The target is N-formylglutamate amidohydrolase from Burkholderiales.

Target sequence: EIDTTMIEGEWPLPVTTDQVVLQKVRLGKGLIWKFTDEGVPIYARQLPAAELLQRIERCWKPYHAAVERAIDGAHARHGYSIHINCHSMPSVAASHATLHPGLVHADFVIGDRDGSTASPALSERICAFLRERGYSVDYNHPYKGVELVRRYGKPAEHRHSIQIEINRKLYMNEQTLDLDQAGYLRLTTDLKVLVEQLMATDPRTL

Starting nanobody, numbered sequentially along the chain: DVQLVESGGGLVQPGGSLRLSCAASESISSVLYNAWYRQGPGEQRELVAVILKSGWTNYADSVKGRFTISRDNAKNMVYLLMSNLRPEDTAVYYCNRDYKEPWGQGTQVTVSS

Modelled complex:
């Protein structure tokens, strides 16, 4: 959501009343981030409303149209859709994180917003696969899924949206930013197998 | 209860080629994942090449462009064609599937002049 304190002029689009989203905006973590995770200001000045509207028109809207088209197309062809929203996370949550500062993260966090954006059977299959591969996996903690999965996850319509958070330590050195080649090869192979298994899975039969 | 037997290793000069074979005691046509690993002296076993049932392949950066993994479902065989071999490729090579299978004896590859 947009932090209107970052905008010159009148903001023409709706603003949320969701208290968790408002807390994120107050911490500078809305649609336009004011600060880095370390608290350093990202912008030297307020942004003109026209510039922000251009970013929405050029980036946000086309992205969402493409995601929606892909989901609707899959659903029309198969009677269901499975949307995976991929994120990465640091190995330890930042000291200024919204919910769980300093938390040592599992290898993966799977989020379906407590079963509201995907059937729990589908989410459990993902968790079970990753655990069988030797990864630690948490479910809906500390991350339940962001706006994308809430927006597109409608399991009653057989439209499933699941967020997968990937711990950066699995594929990189977080201090040097160098790629961990062995970890990367293992991770990409395991994720490819997961995707192929999901492509062969009809969640309506789970 | 599935047995995997590696063969085809040997002593070869740098720049040479070898083809490793992995014979399976049961059909591999339904196996989702087949891979070659290697373990050098004093090192941990590392993934070298993978082939999925779909035909998708991936390789460790150190062997990319020189090694080719393939499978032959009719013969229940998985192969690793190794070309332009280097001394650092010296290792015991193992095949495996689905990560849960017991390791076999492996086949020794030695690249030395």
């Amino acid at each position: 959501e947009i932090d209107t304190t970052m905008i010159e002029g009148e903001w023409p689009l709706p603003v949320t009343t969701d208290q968790v989203v408002l807390q994120k905006v107050r911490l500078g973590k809305g649609l336009i981030w004011k600060f880095t995770d370390e608290g350093v200001p990202i912008y030297a000045r307020q942004l003109p409303a026209a510039e922000l509207l251009q970013r929405i028109e050029r980036c946000w809207k086309p992205y969402h149209a493409a995601v929606e088209r892909a989901i609707d197309g899959a659903h029309a062809r198969h009677g269901y859709s499975i949307h995976i929203n991929c994120h990465s996370m640091p190995s330890v949550a930042a000291s200024h994180a919204t919910l769980h500062p300093g938390l040592v993260h599992a290898d993966f966090v799977i989020g379906d917003r407590d079963g509201s954006t995907a059937s729990p059977a589908l989410s459990e299959r993902i968790c079970a696969f990753l655990r069988e591969r030797g990864y630690s996996v948490d479910y809906n903690h500390p991350y339940k899924g962001v706006e994308l999965v809430r927006r597109y996850g409608k399991p009653a319509e057989h439209r499933h949206s699941i967020q997968i958070e990937i711990n950066r330590k699995l594929y990189m050195n977080e201090q040097t930013l160098d790629l961990d080649q062995a970890g990367y090869l293992r991770l990409t192979t395991d994720l490819k197998v997961l995707v192929e298994q999901l492509m062969a899975t009809d969640p309506r039969t789970l | 209860d599935v047995q995997l037997v590696e063969s085809g290793g040997g002593l070869v000069q740098p720049g040479g080629s070898l083809r490793l074979s992995c014979a399976a005691s049961e059909s591999i046509s339904s196996v989702l994942y087949n891979a070659w690993y290697r373990q050098g002296p004093g090192e941990q076993r590392e993934l070298v090449a993978v082939i999925l049932k779909s035909g998708w392949t991936n390789y460790a950066d150190s062997v990319k462009g020189r090694f080719t993994i393939s499978r032959d479902n009719a013969k229940n065989m998985v192969y690793l064609l190794m070309s332009n071999l280097r001394p650092e490729d010296t290792a015991v090579y193992y095949c495996n599937r689905d990560y849960k299978e017991p390791w076999g004896q492996g086949t020794q590859v030695t690249v030395s002049s």

All structures and binding outcomes here are computer predictions, not measurements.

## Variant 1: Tyr59 to Phe

The binder's Tyr59, in CDR2, only grazes the target's Leu185. With Phe there, computed binding is essentially unchanged, and the starting design remains the reference. Phe keeps the glancing contact, although the binder's Leu32 leaves the target's Gln197. The hydroxyl appears dispensable.

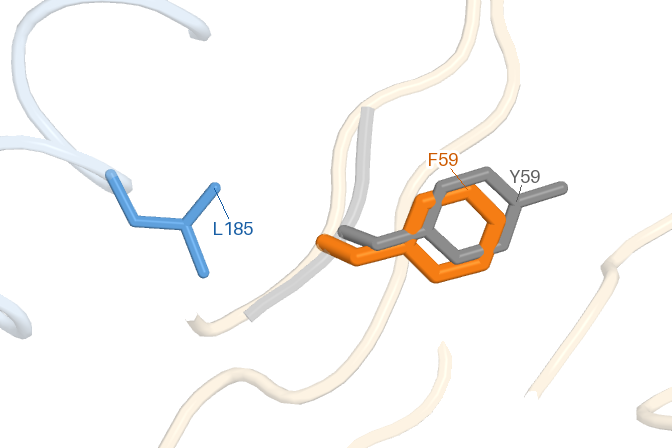
Tyr59 to Phe near target Leu185, with the old side chain gray, the new one orange and target residues blue. Only one of the repeated predictions is pictured each time, with dashes for its possible hydrogen bonds; the description keeps to bonds found in a majority of the models.

## Variant 2: Leu52 to Phe, Tyr59 to Glu

The binder's Leu52, in CDR2, rests against the target's Lys192 and Val193, while Tyr59 skims target Leu185. The calculation strongly disfavors this pair and finds no reliable binding arrangement. A ring may crowd position 52, or a charge may suit position 59 poorly; the effects cannot be separated.

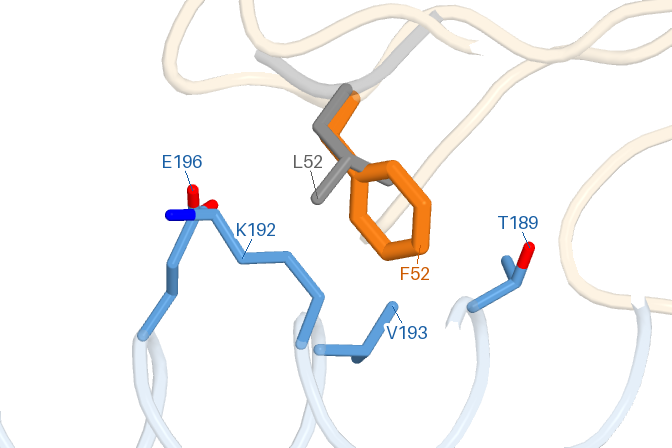
Leu52 to Phe, overlaid on the reference, with target Thr189, Lys192, Val193 and Glu196.

## Variant 3: Val50 to Thr, Trp56 to Phe

Both CDR2 residues touch the target's Thr189, and Trp56 also lies against its Lys192. Computed binding falls sharply, and the binder's placement becomes uncertain. Thr adds polarity and Phe offers a smaller ring, so either could erode the nonpolar contact.

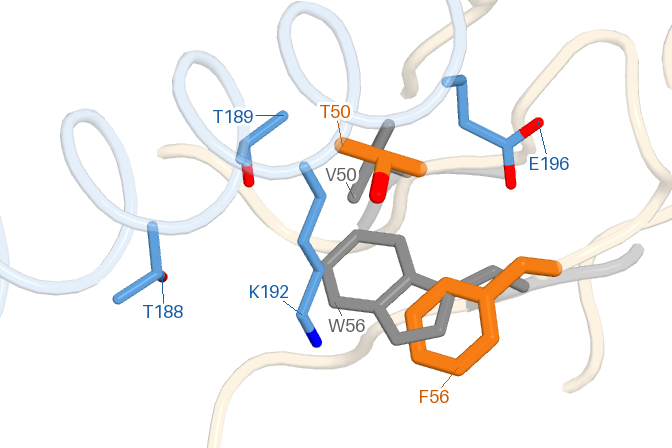
Trp56 to Phe and Val50 to Thr, with target Thr188, Thr189, Lys192 and Glu196.

## Variant 4: Tyr59 to Asn

Tyr59 has only its marginal contact with the target's Leu185. The Asn variant is expected to be a much weaker binder and has no dependable modelled complex. So slight a contact does not explain this. Since Phe is tolerated, the ring may support the nanobody's own structure around CDR2.

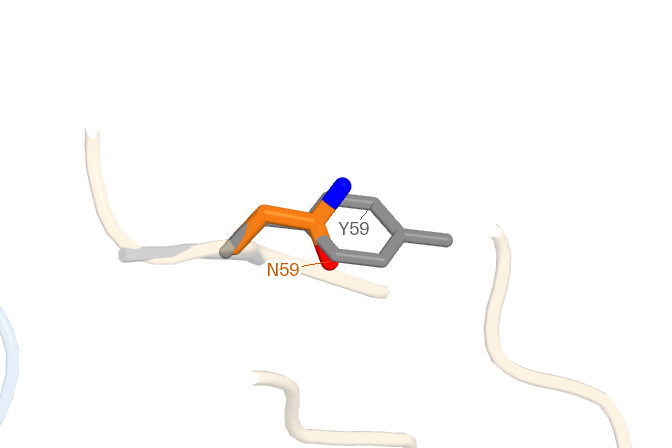
Tyr59 to Asn, with no target residue near enough to show.

## Variant 5: Asn58 to Leu, Tyr99 to Phe

The binder's Asn58, in CDR2, touches target Leu185. Tyr99, in CDR3, leans on target Arg133 and hydrogen-bonds to target Asp190. This variant is predicted to bind more tightly and becomes the reference.

Leu58 reaches both Leu185 and Thr188 of the target, while Phe99 trades the old contacts for target Thr189. The binder's Tyr33 gains target Val193. Meanwhile, binder Leu32, Trp56 and Asp61 lose their respective contacts with target Gln197, Thr189 and Gln181. Better nonpolar coverage of the helix plausibly outweighs these losses, though neither change can be credited alone.

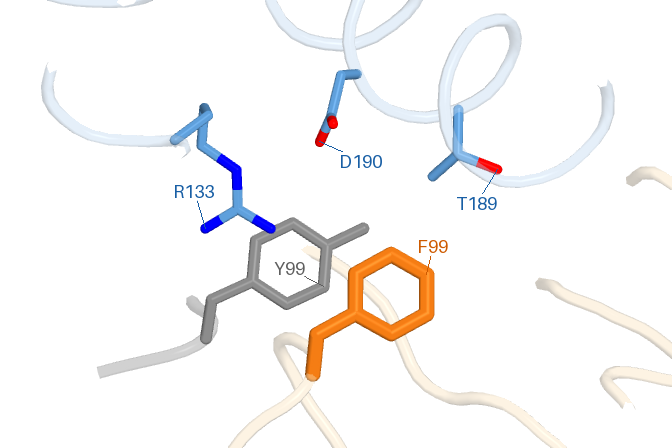
Tyr99 to Phe, with target Arg133, Thr189 and Asp190.

## Variant 6: Asp98 to Gln

The binder's Asp98, in CDR3, brushes the target's Arg133. Computed binding stays about level, so the reference is kept. Gln makes no consistent target contact, while the binder's Asp61 recovers its hydrogen bond to target Gln181. A negative charge at position 98 seems unnecessary.

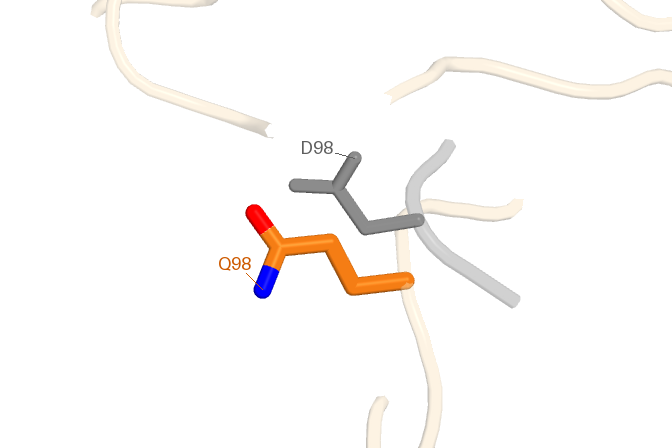
Asp98 to Gln, with no target residue within drawing range.

## Variant 7: Ser54 to Gly

Ser54, in CDR2, hydrogen-bonds to the target's Glu196. The Gly variant is predicted to bind far more weakly, without a well-defined position on the target. Gly has no hydroxyl to offer the carboxylate and may also loosen the loop.

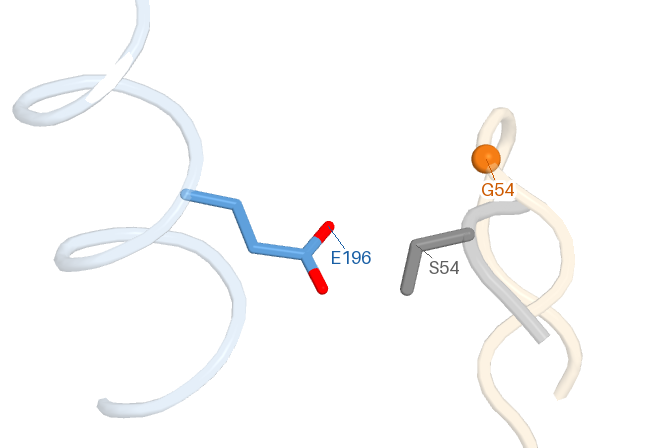
Ser54 to Gly beside target Glu196.

## Variant 8: Trp56 to Gln

In the reference, Trp56 covers the target's Thr188 and Lys192. Gln is heavily disfavored by the calculation. Of those contacts it keeps only Lys192.

The binder's Leu58 shifts from target Leu185 to Thr189 and Lys192, and binder Leu52 loses target Val193. Binder Tyr33 gives up a hydrogen bond to target Arg133, while binder Asp61 gains one to target Gln181. The broad indole probably both covers the helix and keeps its neighbors seated.

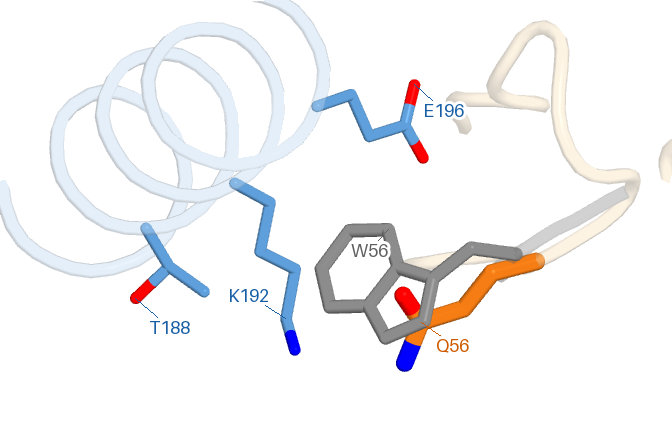
Trp56 to Gln, with target Thr188, Lys192 and Glu196.

## Variant 9: Leu52 to Met

Leu52 sits against the target's Lys192 and Val193. With Met, computed binding drops steeply and no trustworthy complex emerges. Both side chains are hydrophobic, which suggests that this site depends on Leu's compact, branched shape.

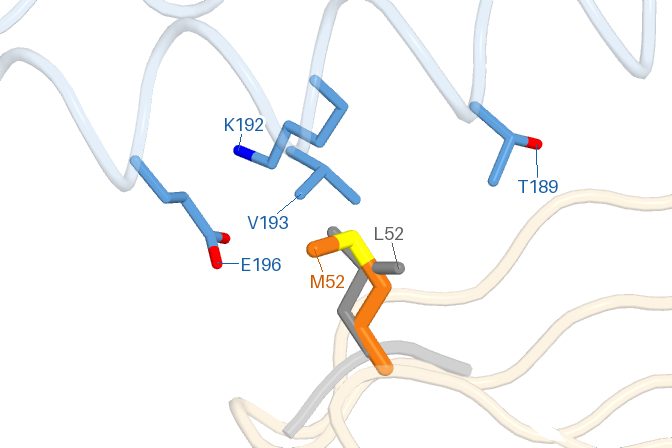
Leu52 to Met, with target Thr189, Lys192, Val193 and Glu196.

## Variant 10: Ser30 to Arg, Leu52 to Phe

Ser30, in CDR1, has no lasting contact with the target, whereas Leu52 meets its Lys192 and Val193. The pair is expected to be a far weaker binder, and its placement is unresolved. Phe52 is the likelier cause, given the results of variants 2 and 9, but it is not tested alone.

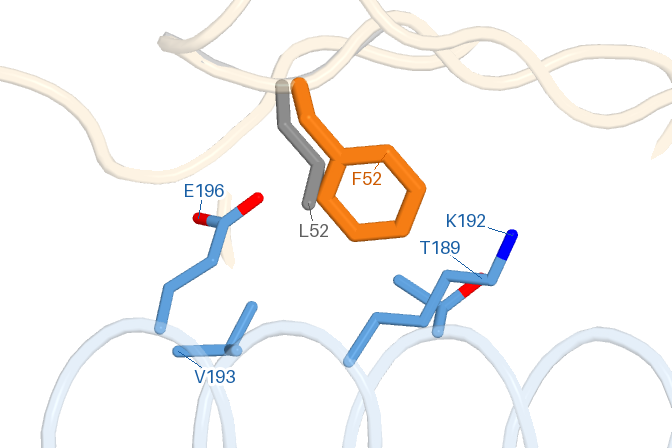
Leu52 to Phe, with target Thr189, Lys192, Val193 and Glu196.

## Variant 11: Asp98 to Leu

Asp98 lightly touches the target's Arg133. Computed binding goes down with Leu. The faint contact persists, so the contacts give no clear explanation. Because Gln is tolerated, this position may prefer a polar side chain.

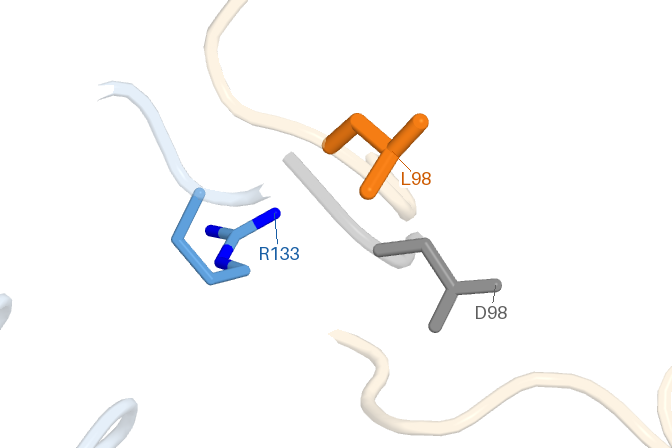
Asp98 to Leu beside target Arg133.

## Variant 12: Ser54 to Ala, Leu58 to Gly

Ser54 supplies the hydrogen bond to target Glu196, and Leu58 lies over target Leu185 and Thr188. The variant is predicted to bind much more weakly, with no convincing bound arrangement. It sheds both a hydroxyl and a nonpolar side chain, and either loss could be responsible.

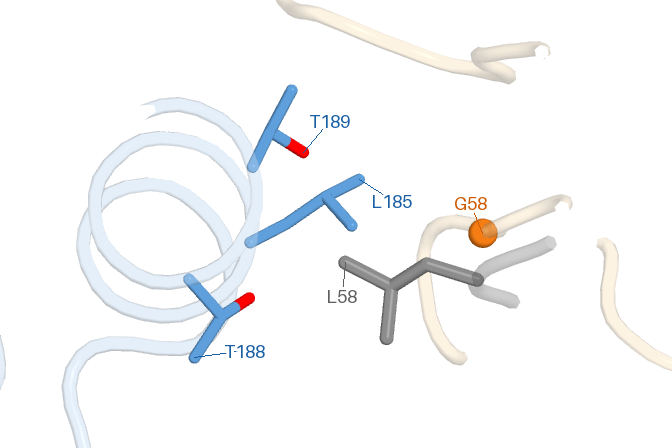
Leu58 to Gly, with target Leu185, Thr188 and Thr189.

## Variant 13: Ser54 to Arg

Ser54 is the hydrogen-bond partner of the target's Glu196. The calculation strongly disfavors Arg and cannot place the binder reliably. Although Arg could in principle pair with Glu, it may be too long here. Together with the Gly result, this suggests a need for a short hydrogen-bond donor.

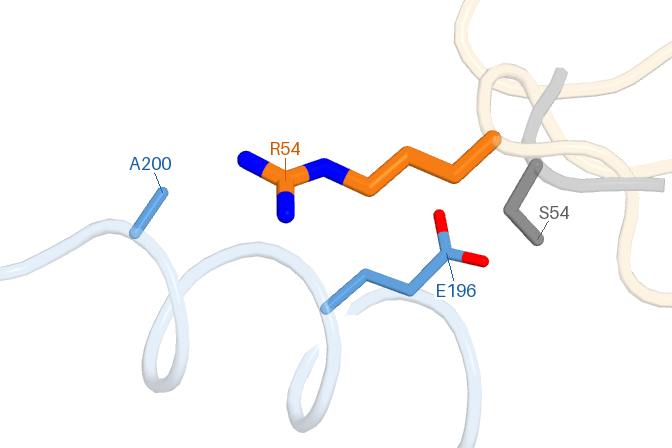
Ser54 to Arg, with target Glu196 and Ala200.

## Variant 14: Lys53 to Ala

Lys53, in CDR2, makes no sustained contact with the target. The Ala variant is expected to be a stronger binder and becomes the reference. Ala makes no such contact either, so the gain appears indirect. Removing a positive charge from a loop near target Lys192 might help, as might a subtle shift in loop shape.

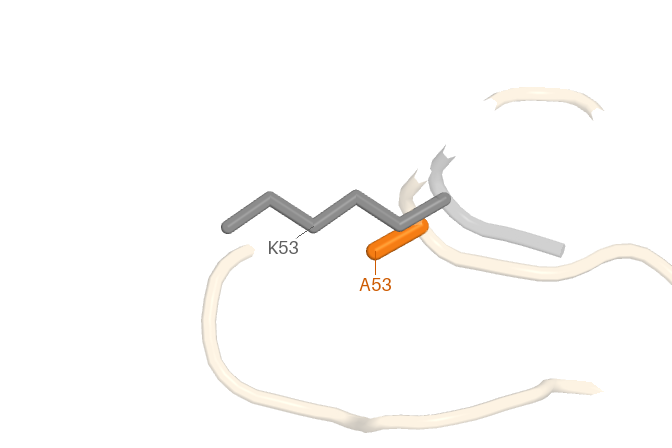
Lys53 to Ala, with no target residue close enough to appear.

## Variant 15: Leu58 to Arg

Leu58 contacts the target's Leu185 and Thr188. With Arg, computed binding goes down by a wide margin. Arg still touches Leu185 and even hydrogen-bonds to Thr188, but that bond probably cannot repay the cost of bringing a charge onto a largely nonpolar patch.

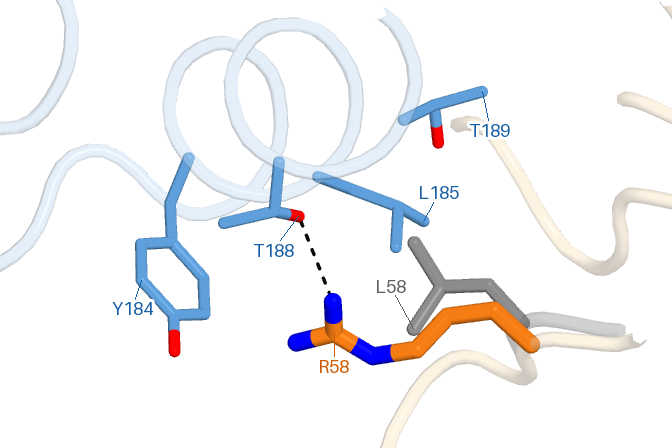
Leu58 to Arg, with target Tyr184, Leu185, Thr188 and Thr189.

## Variant 16: Asp98 to Tyr

In the current reference, the backbone of Asp98 hydrogen-bonds to the target's Arg133. The Tyr variant is predicted to bind more weakly. Tyr rests against Arg133 without that bond. The binder's Tyr33 also loses its hydrogen bond to Arg133, and binder Phe99 leaves target Thr189. Binder Lys100 moves away from the like charge of Arg133, apparently too little to compensate. As with Leu, a more hydrophobic side chain seems ill suited here.

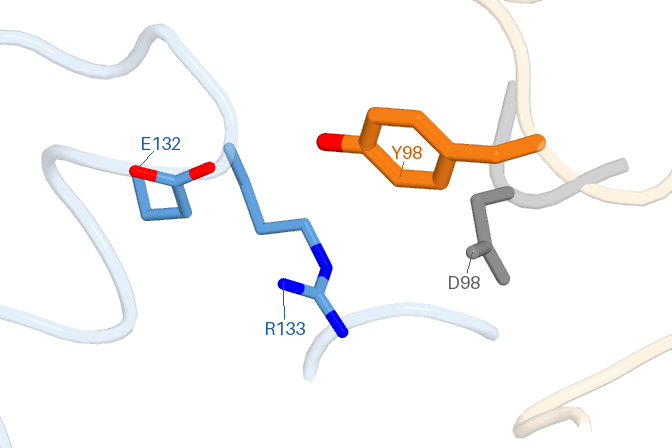
Asp98 to Tyr, with target Glu132 and Arg133.

## Variant 17: Tyr33 to Leu

Tyr33, in CDR1, hydrogen-bonds to the target's Arg133 and Asp190 and presses against its Arg133, Thr189 and Val193. Leu is favored by the calculation and is carried forward. It only grazes Arg133 and Thr189, but the binder's Leu32 now meets target Arg133, and binder Trp56 regains target Thr189. The smaller side chain may let its neighbors settle closer, outweighing the lost hydrogen bonds.

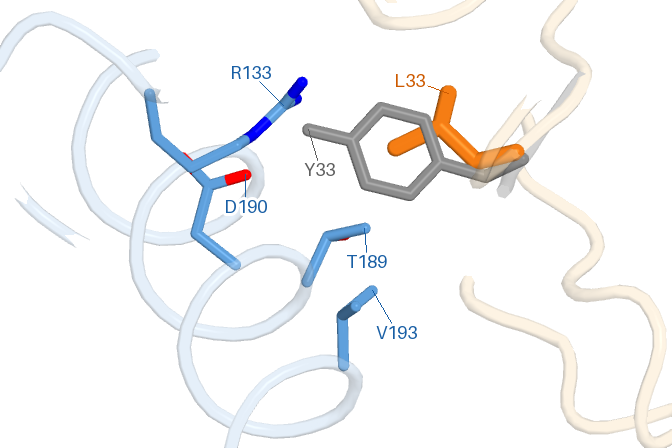
Tyr33 to Leu, with target Arg133, Thr189, Asp190 and Val193.

## What the predictions favor

The best design combines Tyr33 to Leu, Lys53 to Ala, Asn58 to Leu and Tyr99 to Phe. It is predicted to bind far more tightly than the starting nanobody, with a confidently modelled interface.

Final sequence: DVQLVESGGGLVQPGGSLRLSCAASESISSVLLNAWYRQGPGEQRELVAVILASGWTLYADSVKGRFTISRDNAKNMVYLLMSNLRPEDTAVYYCNRDFKEPWGQGTQVTVSS

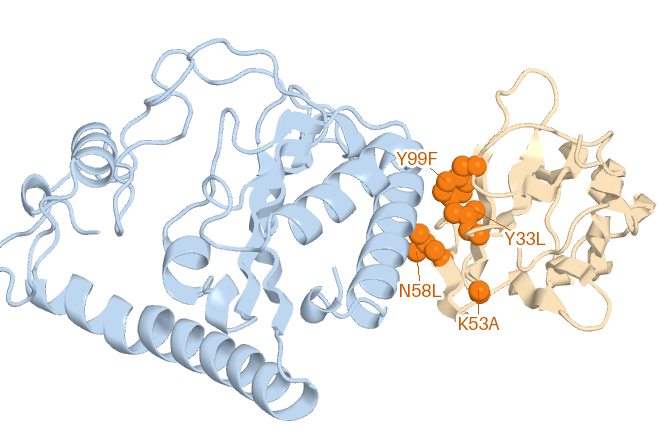
The final complex, with the target pale blue, the binder pale orange and side chains that differ from the start as orange spheres.

The predictions favor nonpolar coverage of the target helix from Leu185 to Val193. The binder's Leu47 and Leu58 meet target Leu185, and its Val50 and Phe99 meet target Thr189. Binder Trp56 spans target Thr188, Thr189 and Lys192, while binder Leu52 and Leu32 share target Val193.

Polar contacts border this patch. Binder Ser54 hydrogen-bonds to target Glu196, and binder Lys100 forms a salt bridge with target Glu132. The backbones of binder Asp61 and Asp98 bond to target Gln181 and Arg133, respectively.

On the binder, the calculation favors keeping Leu52, Ser54, Trp56 and Leu58, with an aromatic ring at 59, a polar residue at 98, Leu at 33 and Ala at 53. It argues against reshaping Leu52, removing or lengthening the Ser54 side chain, replacing Trp56 with a smaller polar residue, placing Arg at 58, or putting Leu or Tyr at 98.